# Substitutions in an antibody Fv modeled against a DUF2087 domain-containing protein

The target was a bacterial DUF2087 domain-containing protein.

Target sequence: MSRDPIEGYFDREGRLMLWPSRKRGDLRQLVLKRLIARFEPEREYSEMEVNAILKAAHTFEDPALLRRELFDGGFLDRLPDGSRYRRIISEDDASPPA

Starting Fv, numbered sequentially along each chain: VH: EVQLQQSGAELVKPGASVKLSCKASGYTSTRYFFHWVKQRPGRGLEWIGRISPEYGNTKYNEKFKSKATLTVDKPSSTAYMQLSSLTSEDSAVYYCARSESSDNMSFSYWGQGTTLTVSS VL: QAVVTQESALTTSPGETVTLTCRSSTGDVTTGNYVNWVQEKPDHLFTGLIGGTNIRNPGVPARFSGSLIGNKAALTITGAQTEDEAIYFCALRHFGDHVFGGGTKLTVL

Predicted starting complex, target first:
């Protein structure tokens, strides 16, 4: 009832098994919020380090998809050449309006 | 072509709150951010924050974290900024801006601005 | 927080080449700052000219170009026109934060 709406997208080890459909942006947001929690604030990452974290976080061998979605959604930022990534802390006051 | 239509001028009393709106039309993507910018005479432009229309996550200028709250209504392509505990320092013109064509661009298209006057 | 500094005012003439600059208090301006240039004309008419240091927005005349010169960002207007009289702002991004410069008032006489 008040269950985690993305529970079925993760395996027992907490890895993402399926990227939600394009029509479910609400679920994609929740997935990305969970994935970004694996990144430390204030730490810089190489693209290889980002990919390694994402490879450990999902099962369908597409870290580039997840990296792109995290960047496009504003959860990560990077230098234009992709050499340095940093986690962007989102404010909790981004709750949807009623 | 992207167009941003902002809500009309506001005259409010100190201590109140106000909610400004910015409706986007002509775009087909929810990928790029809405940005909010404050302009006061002689003070130039101050970036307030931005919100993802796709995911609703925000980033704020530290100066405005306790002043501004950004939200978005995805079906109507409308971004909102609520300003709380208003003082005369909040009197300004507020703009929304966004990009349509590249994540390298933040401020390609601008709304016409909303004038907020905070007066006793 | 970074302070972004621009010339307060510049004067040029039709046909001249003029360069506006944008400097950061925290270090060199690089491509990592995703520099944007914005034009303000009378009655609060804002137009984005350049993003990502040197990428023109669609519809922006080719006389506007962006670059890095030394440790600064630059907006160059090659063959300035009278309608280019405006205030020009740069904006620097740094990992999700944006800072605008103070703006340069360009007069074309």
């Amino acid at each position: 009832m008040s269950r985690d709406p993305i529970e079925g997208y993760f395996d027992r080890e907490g890895r993402l098994m399926l990227w939600p459909s394009r029509k479910r942006g609400d679920l994609r947001q929740l997935v990305l919020k969970r994935l970004i929690a694996r990144f430390e604030p204030e730490r810089e990452y190489s693209e290889m380090e980002v990919n390694a974290i994402l490879k450990a976080a999902h099962t369908f061998e597409d870290p580039a998809l997840l990296r792109r979605e995290l960047f496009d959604g504003g959860f990560l930022d990077r230098l234009p050449d992709g050499s340095r990534y940093r986690r962007i802390i989102s404010e909790d006051d981004a709750s949807p309006p009623a | 072509e992207v167009q941003l239509q902002q809500s009309g001028a506001e005259l409010v009393k100190p201590g109140a709150s106000v909610k400004l709106s910015c409706k986007a039309s002509g775009y087909t993507s929810t990928r790029y951010f809405f940005h909010w910018v404050k302009q006061r005479p002689g003070r130039g432009l101050e970036w307030i924050g931005r919100i993802s229309p796709e995911y609703g996550n925000t980033k704020y200028n530290e100066k405005f974290k306790s002043k501004a709250t950004l939200t978005v209504d995805k079906p109507s392509s409308t971004a909102y900024m609520q300003l709380s505990s208003l003082t005369s320092e909040d009197s300004a013109v507020y703009y929304c801006a966004r990009s349509e064509s590249s994540d390298n661009m933040s401020f390609s298209y601008w709304g016409q601005g909303t004038t907020l006057t905070v007066s006793s | 927080q970074a302070v972004v500094t621009q010339e307060s005012a510049l004067t040029t003439s039709p046909g001249e080449t003029v360069t506006l600059t944008c400097r950061s208090s925290t270090g060199d301006v690089t491509t990592g700052n995703y520099v944007n240039w914005v034009q303000e004309k009378p009655d609060h008419l804002f137009t984005g000219l350049i993003g990502g240091t040197n990428i023109r927005n669609p519809g922006v005349p080719a006389r506007f170009s962006g670059s890095l010169i030394g440790n600064k960002a630059a907006l160059t207007i090659t063959g300035a026109q009278t309608e280019d009289e405006a205030i020009y702002f740069c904006a620097l991004r740094h990992f999700g934060d944006h800072v605008f410069g103070g703006g340069t008032k360009l007069t074309v006489l």

All structures and binding outcomes were computed predictions rather than measurements.

## Design 1

Heavy F33V/light H94E replaced a CDR-H1 ring lying against target G73 and G74, and a histidine grazing target R86. With the starting Fv as the baseline, the pair sharply lowered predicted affinity. No reliable pose emerged; valine may have been too short to cover the glycines.

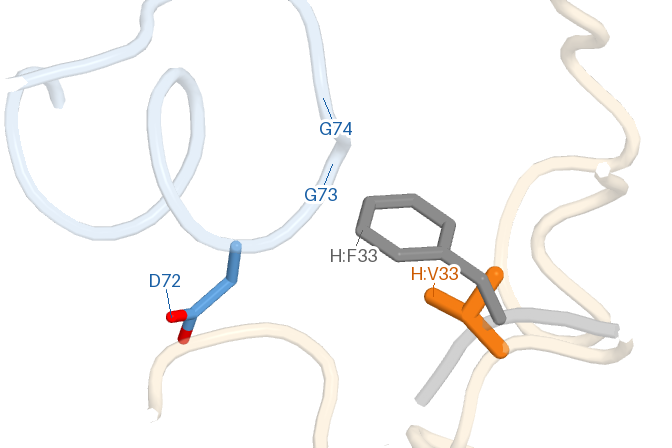
Heavy F33V beside target D72, G73 and G74, with the old side chain gray, the new one orange and target residues blue. Throughout, dashed lines are the polar contacts of just the one model drawn; only those that persist from model to model count as bonds in the text.

## Design 2

Heavy N57I/K59M changed two CDR-H2 residues: N57 hydrogen-bonded to the target G73 backbone and touched F75, while K59 lay against target I88. The substitutions weakened predicted binding. Both packing contacts survived, but isoleucine could not supply the hydrogen bond, a plausible cost.

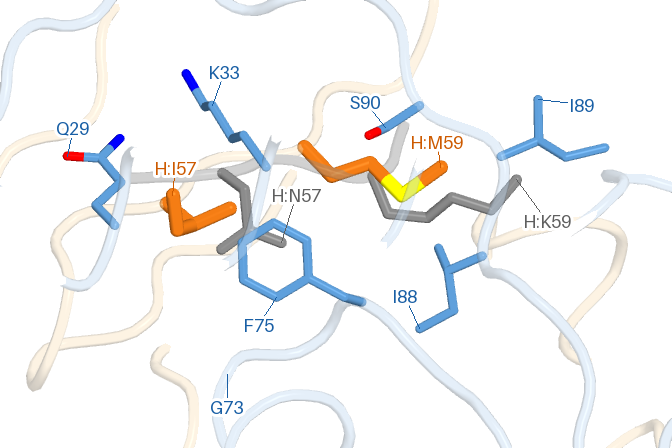
Heavy N57I/K59M near target G73, F75 and I88.

## Design 3

In heavy T58L/D103W, the original threonine bonded through its backbone to target S90, and the aspartate touched target F71 near the like-charged D72. When the pair was modeled, the complex was destabilized. W103 reached target G74 and D77, but the pose shifted and heavy F33 and R50 lost G74. The added bulk may have displaced these contacts.

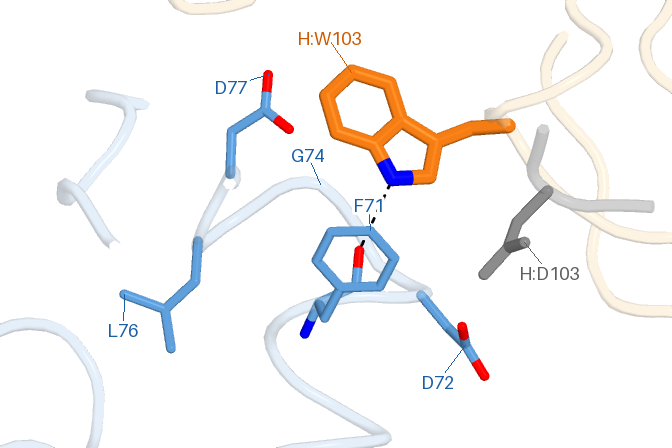
Heavy D103W near target F71, G74 and D77, with the old binder superposed on the new pose.

## Design 4

Heavy S102G/light Y34W altered a serine without steady contacts and a CDR-L1 tyrosine that bonded to the target R78 backbone and touched P80. Of the baseline and this variant, the better predicted binder was the variant, which became the baseline. W34 kept the bond and packed along target R78, L79 and P80, while G102 only brushed F71. The broader ring probably helped, although neither substitution was tested alone.

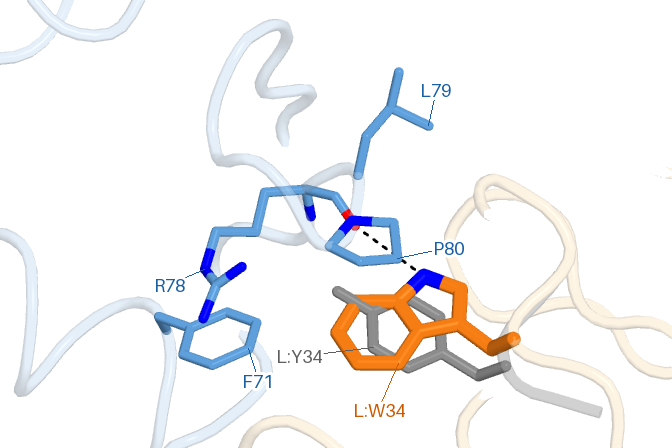
Light Y34W beside target R78, L79 and P80.

## Design 5

Heavy R50K/Y55R replaced an arginine bonded to the target G74 backbone and a tyrosine nestled among target R28, Q29, L32, G73 and F75. Next to the baseline, the variant was predicted to bind far worse. It had no dependable pose. A positive charge probably suited the partly hydrophobic site beside R28 poorly, and lysine may have fallen short of G74.

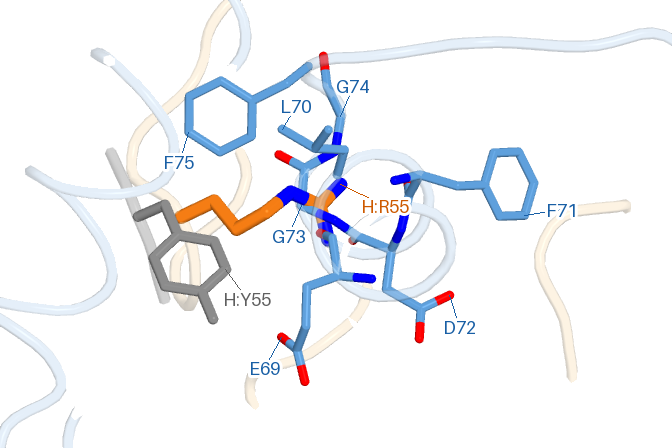
Heavy Y55R near target G73 and F75, with the variant superposed on the earlier pose.

## Design 6

Heavy N57G/light F95L removed an amide bonded to the target G73 and G74 backbones and a CDR-L3 ring spanning target D77–L79 and R84–R86. The pair lowered predicted affinity relative to the baseline. G57 lost both bonds, and L95 packed only on R86, though its backbone bonded to D77. Both replacements seemed too small.

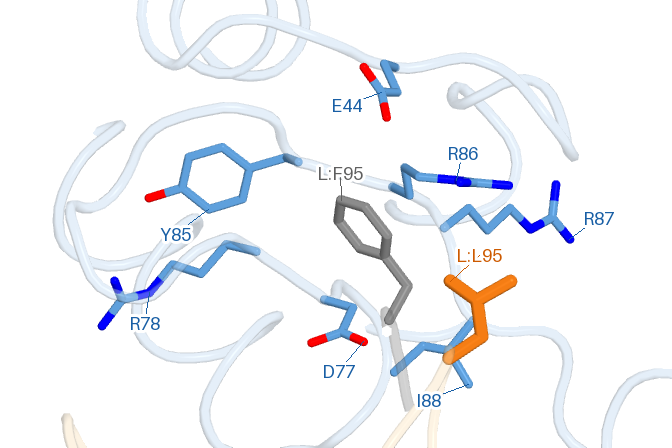
Light F95L near target D77, R78, Y85 and R86.

## Design 7

Heavy G102M/light W34M put methionines in place of the glycine skimming target F71 and the tryptophan along target R78–P80. This greatly weakened predicted binding. M102 found no steady partner and M34 retained only P80, suggesting that a flexible chain could not replace a flat, hydrogen-bonding ring.

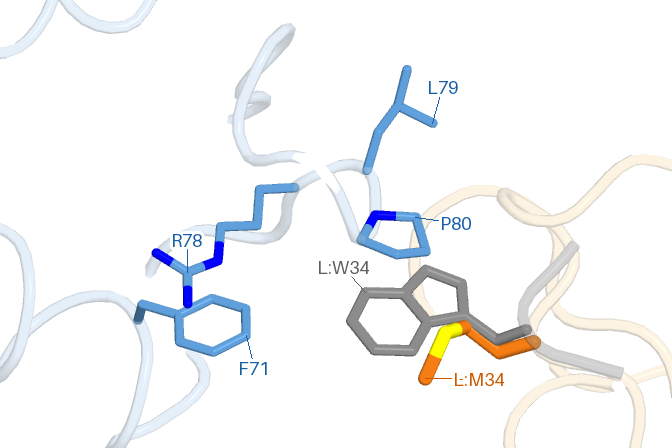
Light W34M beside target R78, L79 and P80.

## Design 8

Heavy F33L/G56M exchanged the ring over target G73 and G74 and a glycine marginally touching target Q29 and D92. The modeled complex was strongly destabilized, and no pose could be trusted. As in design 1, the loss of aromatic cover was a possible cause, but methionine might also have crowded CDR-H2.

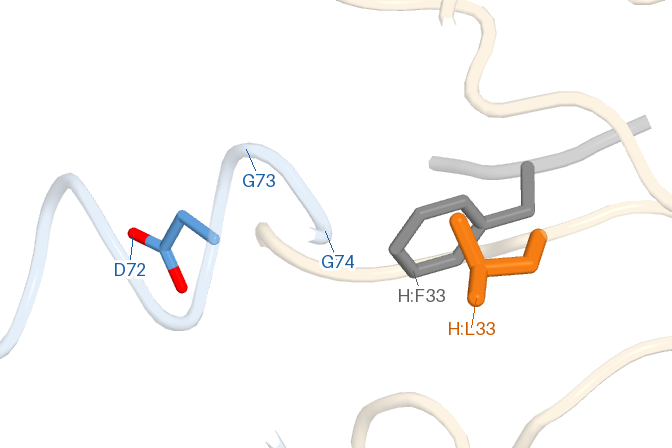
Heavy F33L beside target D72, G73 and G74.

## Design 9

Heavy N57Y/light G32R enlarged the asparagine bonded to target G73 and G74 and a glycine at the edge of target L79 and P80. Of the two designs, the baseline was by far the better predicted binder. The variant's placement was uncertain, so lost hydrogen bonds and crowding remained conjectures.

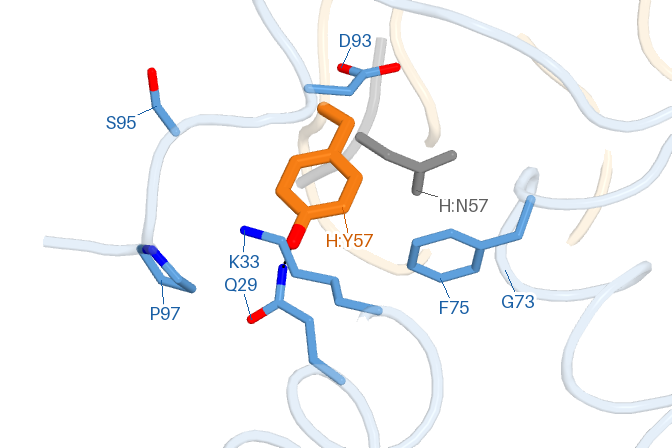
Heavy N57Y near target Q29, G73 and F75.

## Design 10

Light F95W/G96A changed the ring across target D77–L79 and R84–R86 and the neighboring glycine, whose backbone bonded to D77. The variant was predicted to bind better than the baseline and replaced it. W95 covered the same residues, while A96 kept the bond and added packing on target I88. The larger ring, the new methyl group or both may have filled the interface more closely.

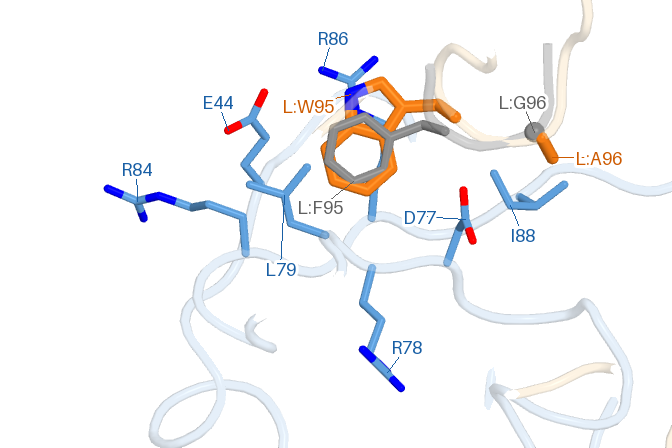
Light F95W/G96A near target D77, R78, R86 and I88.

## Design 11

Heavy S52N/light N33H replaced a serine that scarcely reached target G73 and an asparagine with no persistent contact. The pair raised predicted affinity and was carried forward as the baseline. N52 packed on G73 and hydrogen-bonded to the target D72 and G73 backbones, whereas H33 stayed out of steady contact. The amide's longer reach was the likelier explanation, though it was not isolated.

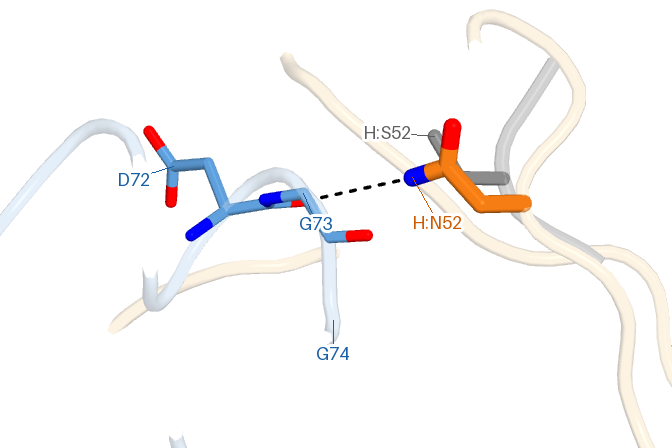
Heavy S52N beside target D72, G73 and G74.

## Design 12

Heavy Y55L/G56N altered the tyrosine between target R28, Q29, L32, G73 and F75, and the glycine grazing target D92. The substitutions weakened predicted binding. L55 no longer reached L32 or F75, and N56 added little, suggesting that hydrophobicity without the ring's reach was insufficient.

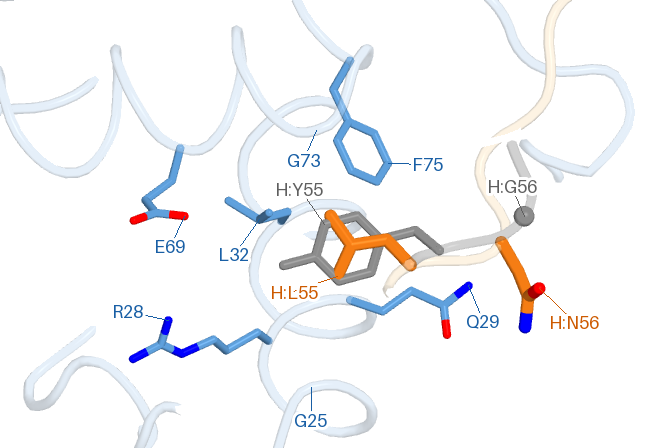
Heavy Y55L/G56N near target R28, Q29, L32 and F75.

## Design 13

Heavy Y55W/S101A changed the same tyrosine and a CDR-H3 serine hydrogen-bonded to target D72. When these substitutions were modeled, the complex was destabilized. W55 gained a bond to the target G25 backbone but lost R28, and both A101 and heavy N52 were left without bonds to D72. These losses probably outweighed the new contact.

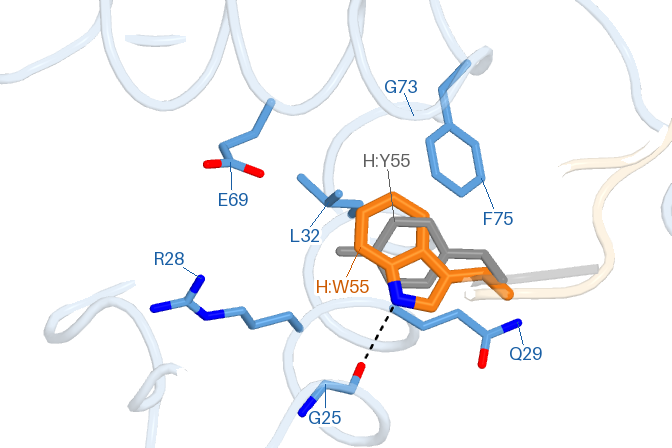
Heavy Y55W near target G25, R28, Q29 and L32.

## Design 14

Heavy S99D/light W95F replaced a serine lacking steady contacts and the tryptophan, which by then also touched target E44. Between baseline and variant, the prediction strongly favored the baseline. F95 lost only E44, but heavy S101 lost its bond to target D72 and heavy M105 left target F71. Since phenylalanine had served earlier, D99 may have disturbed CDR-H3 without itself touching the target.

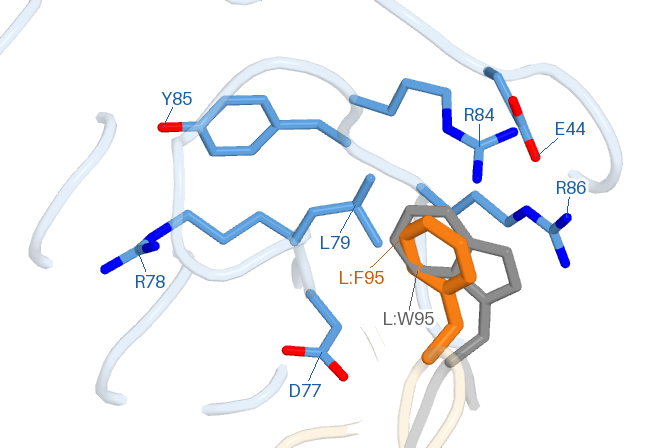
Light W95F near target E44, D77, R84 and R86.

## Design 15

Heavy D103Y/light W34F changed two partners of target R78: the aspartate now formed a salt bridge with it, and the tryptophan bonded to its backbone. Next to the baseline, the variant was predicted to bind much worse. Y103 touched target F71, F34 kept only P80, and heavy N52 and S101 lost their bonds to target D72. Releasing R78 on both sides probably contributed.

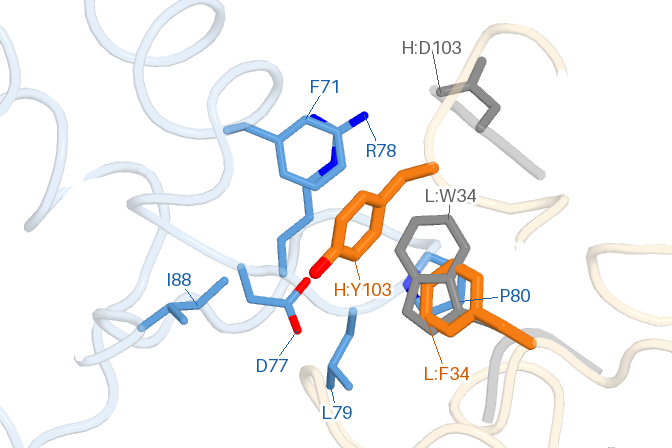
Light W34F/heavy D103Y near target F71, R78 and P80.

## Design 16

Heavy Y55R/G56E introduced charges at the tyrosine packed against target L32 and F75 and the glycine near target D92. Predicted affinity fell far below the baseline, and the model settled on no credible pose. The resemblance to design 5 implicated R55, although glutamate could also have been unfavorable near D92.

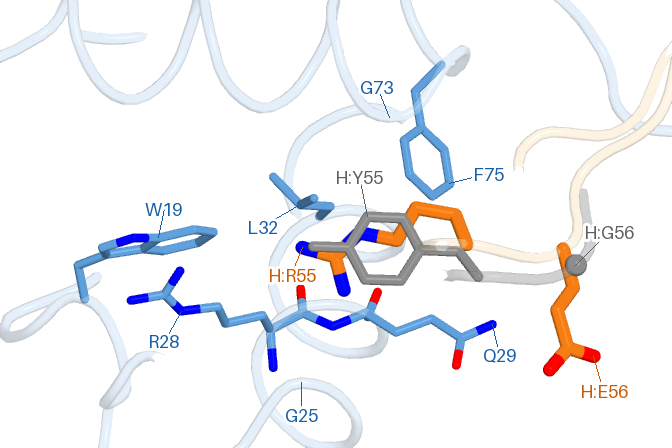
Heavy Y55R/G56E near target R28, L32 and F75, with the variant superposed on the earlier pose.

## Design 17

Heavy T58E/light W34Y replaced a threonine hydrogen-bonded to target S90 and E91 and the tryptophan along target R78–P80. The pair weakened predicted binding. E58 barely met its former partners, perhaps repelled by E91. Y34 preserved the backbone bond to R78 but no longer packed on that residue, consistent with its smaller ring.

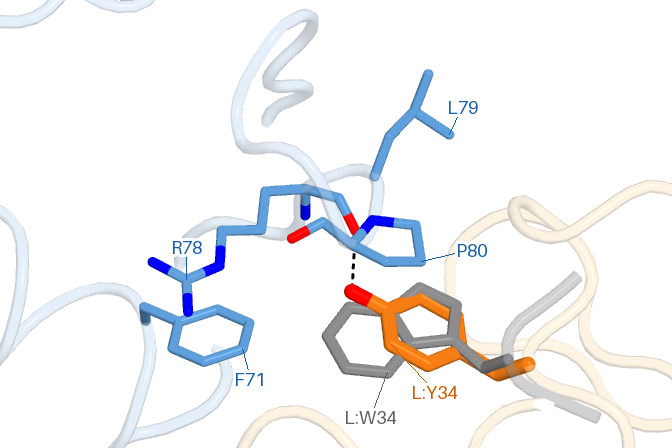
Light W34Y beside target R78, L79 and P80.

## The final design and the target's preferences

Design 11 was the best overall, carrying heavy S52N/S102G and light N33H/Y34W/F95W/G96A. It was predicted to bind far better than the starting Fv, with a confidently modeled interface.

Final Fv: VH: EVQLQQSGAELVKPGASVKLSCKASGYTSTRYFFHWVKQRPGRGLEWIGRINPEYGNTKYNEKFKSKATLTVDKPSSTAYMQLSSLTSEDSAVYYCARSESGDNMSFSYWGQGTTLTVSS VL: QAVVTQESALTTSPGETVTLTCRSSTGDVTTGHWVNWVQEKPDHLFTGLIGGTNIRNPGVPARFSGSLIGNKAALTITGAQTEDEAIYFCALRHWADHVFGGGTKLTVL

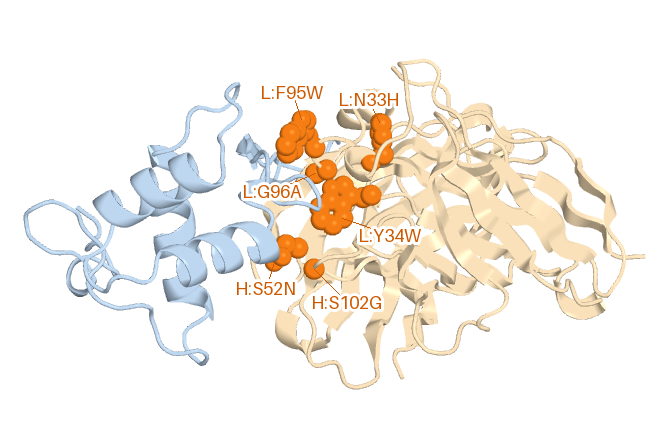
The final complex, with the target pale blue, the binder pale orange and side chains differing from the start as orange spheres.

Because substitutions came in pairs, the preferences at individual positions were inferences. The predictions favored aromatic cover at three sites: heavy F33 over target G73 and G74, heavy Y55 against target L32 and F75, and light W34 and W95 along target D77–P80 and R84–R86, with light A96 beside target I88.

They also favored hydrogen-bond donors for the target D72–G74 backbone, supplied by heavy R50, N52 and N57, and small hydroxyl side chains at heavy 101 and 58, facing target D72 and E91 respectively. Complementary charges completed the interface: heavy R31 with target E69 and D72, heavy K65 with target E91, heavy D103 with target R78, and light R93 with target D77.

The changes to avoid, according to the predictions, were aliphatic replacements for the interface rings, arginine at heavy 55, loss of the amide at heavy 57, bulky aromatics at heavy 103, and acidic residues at heavy 58 or 99.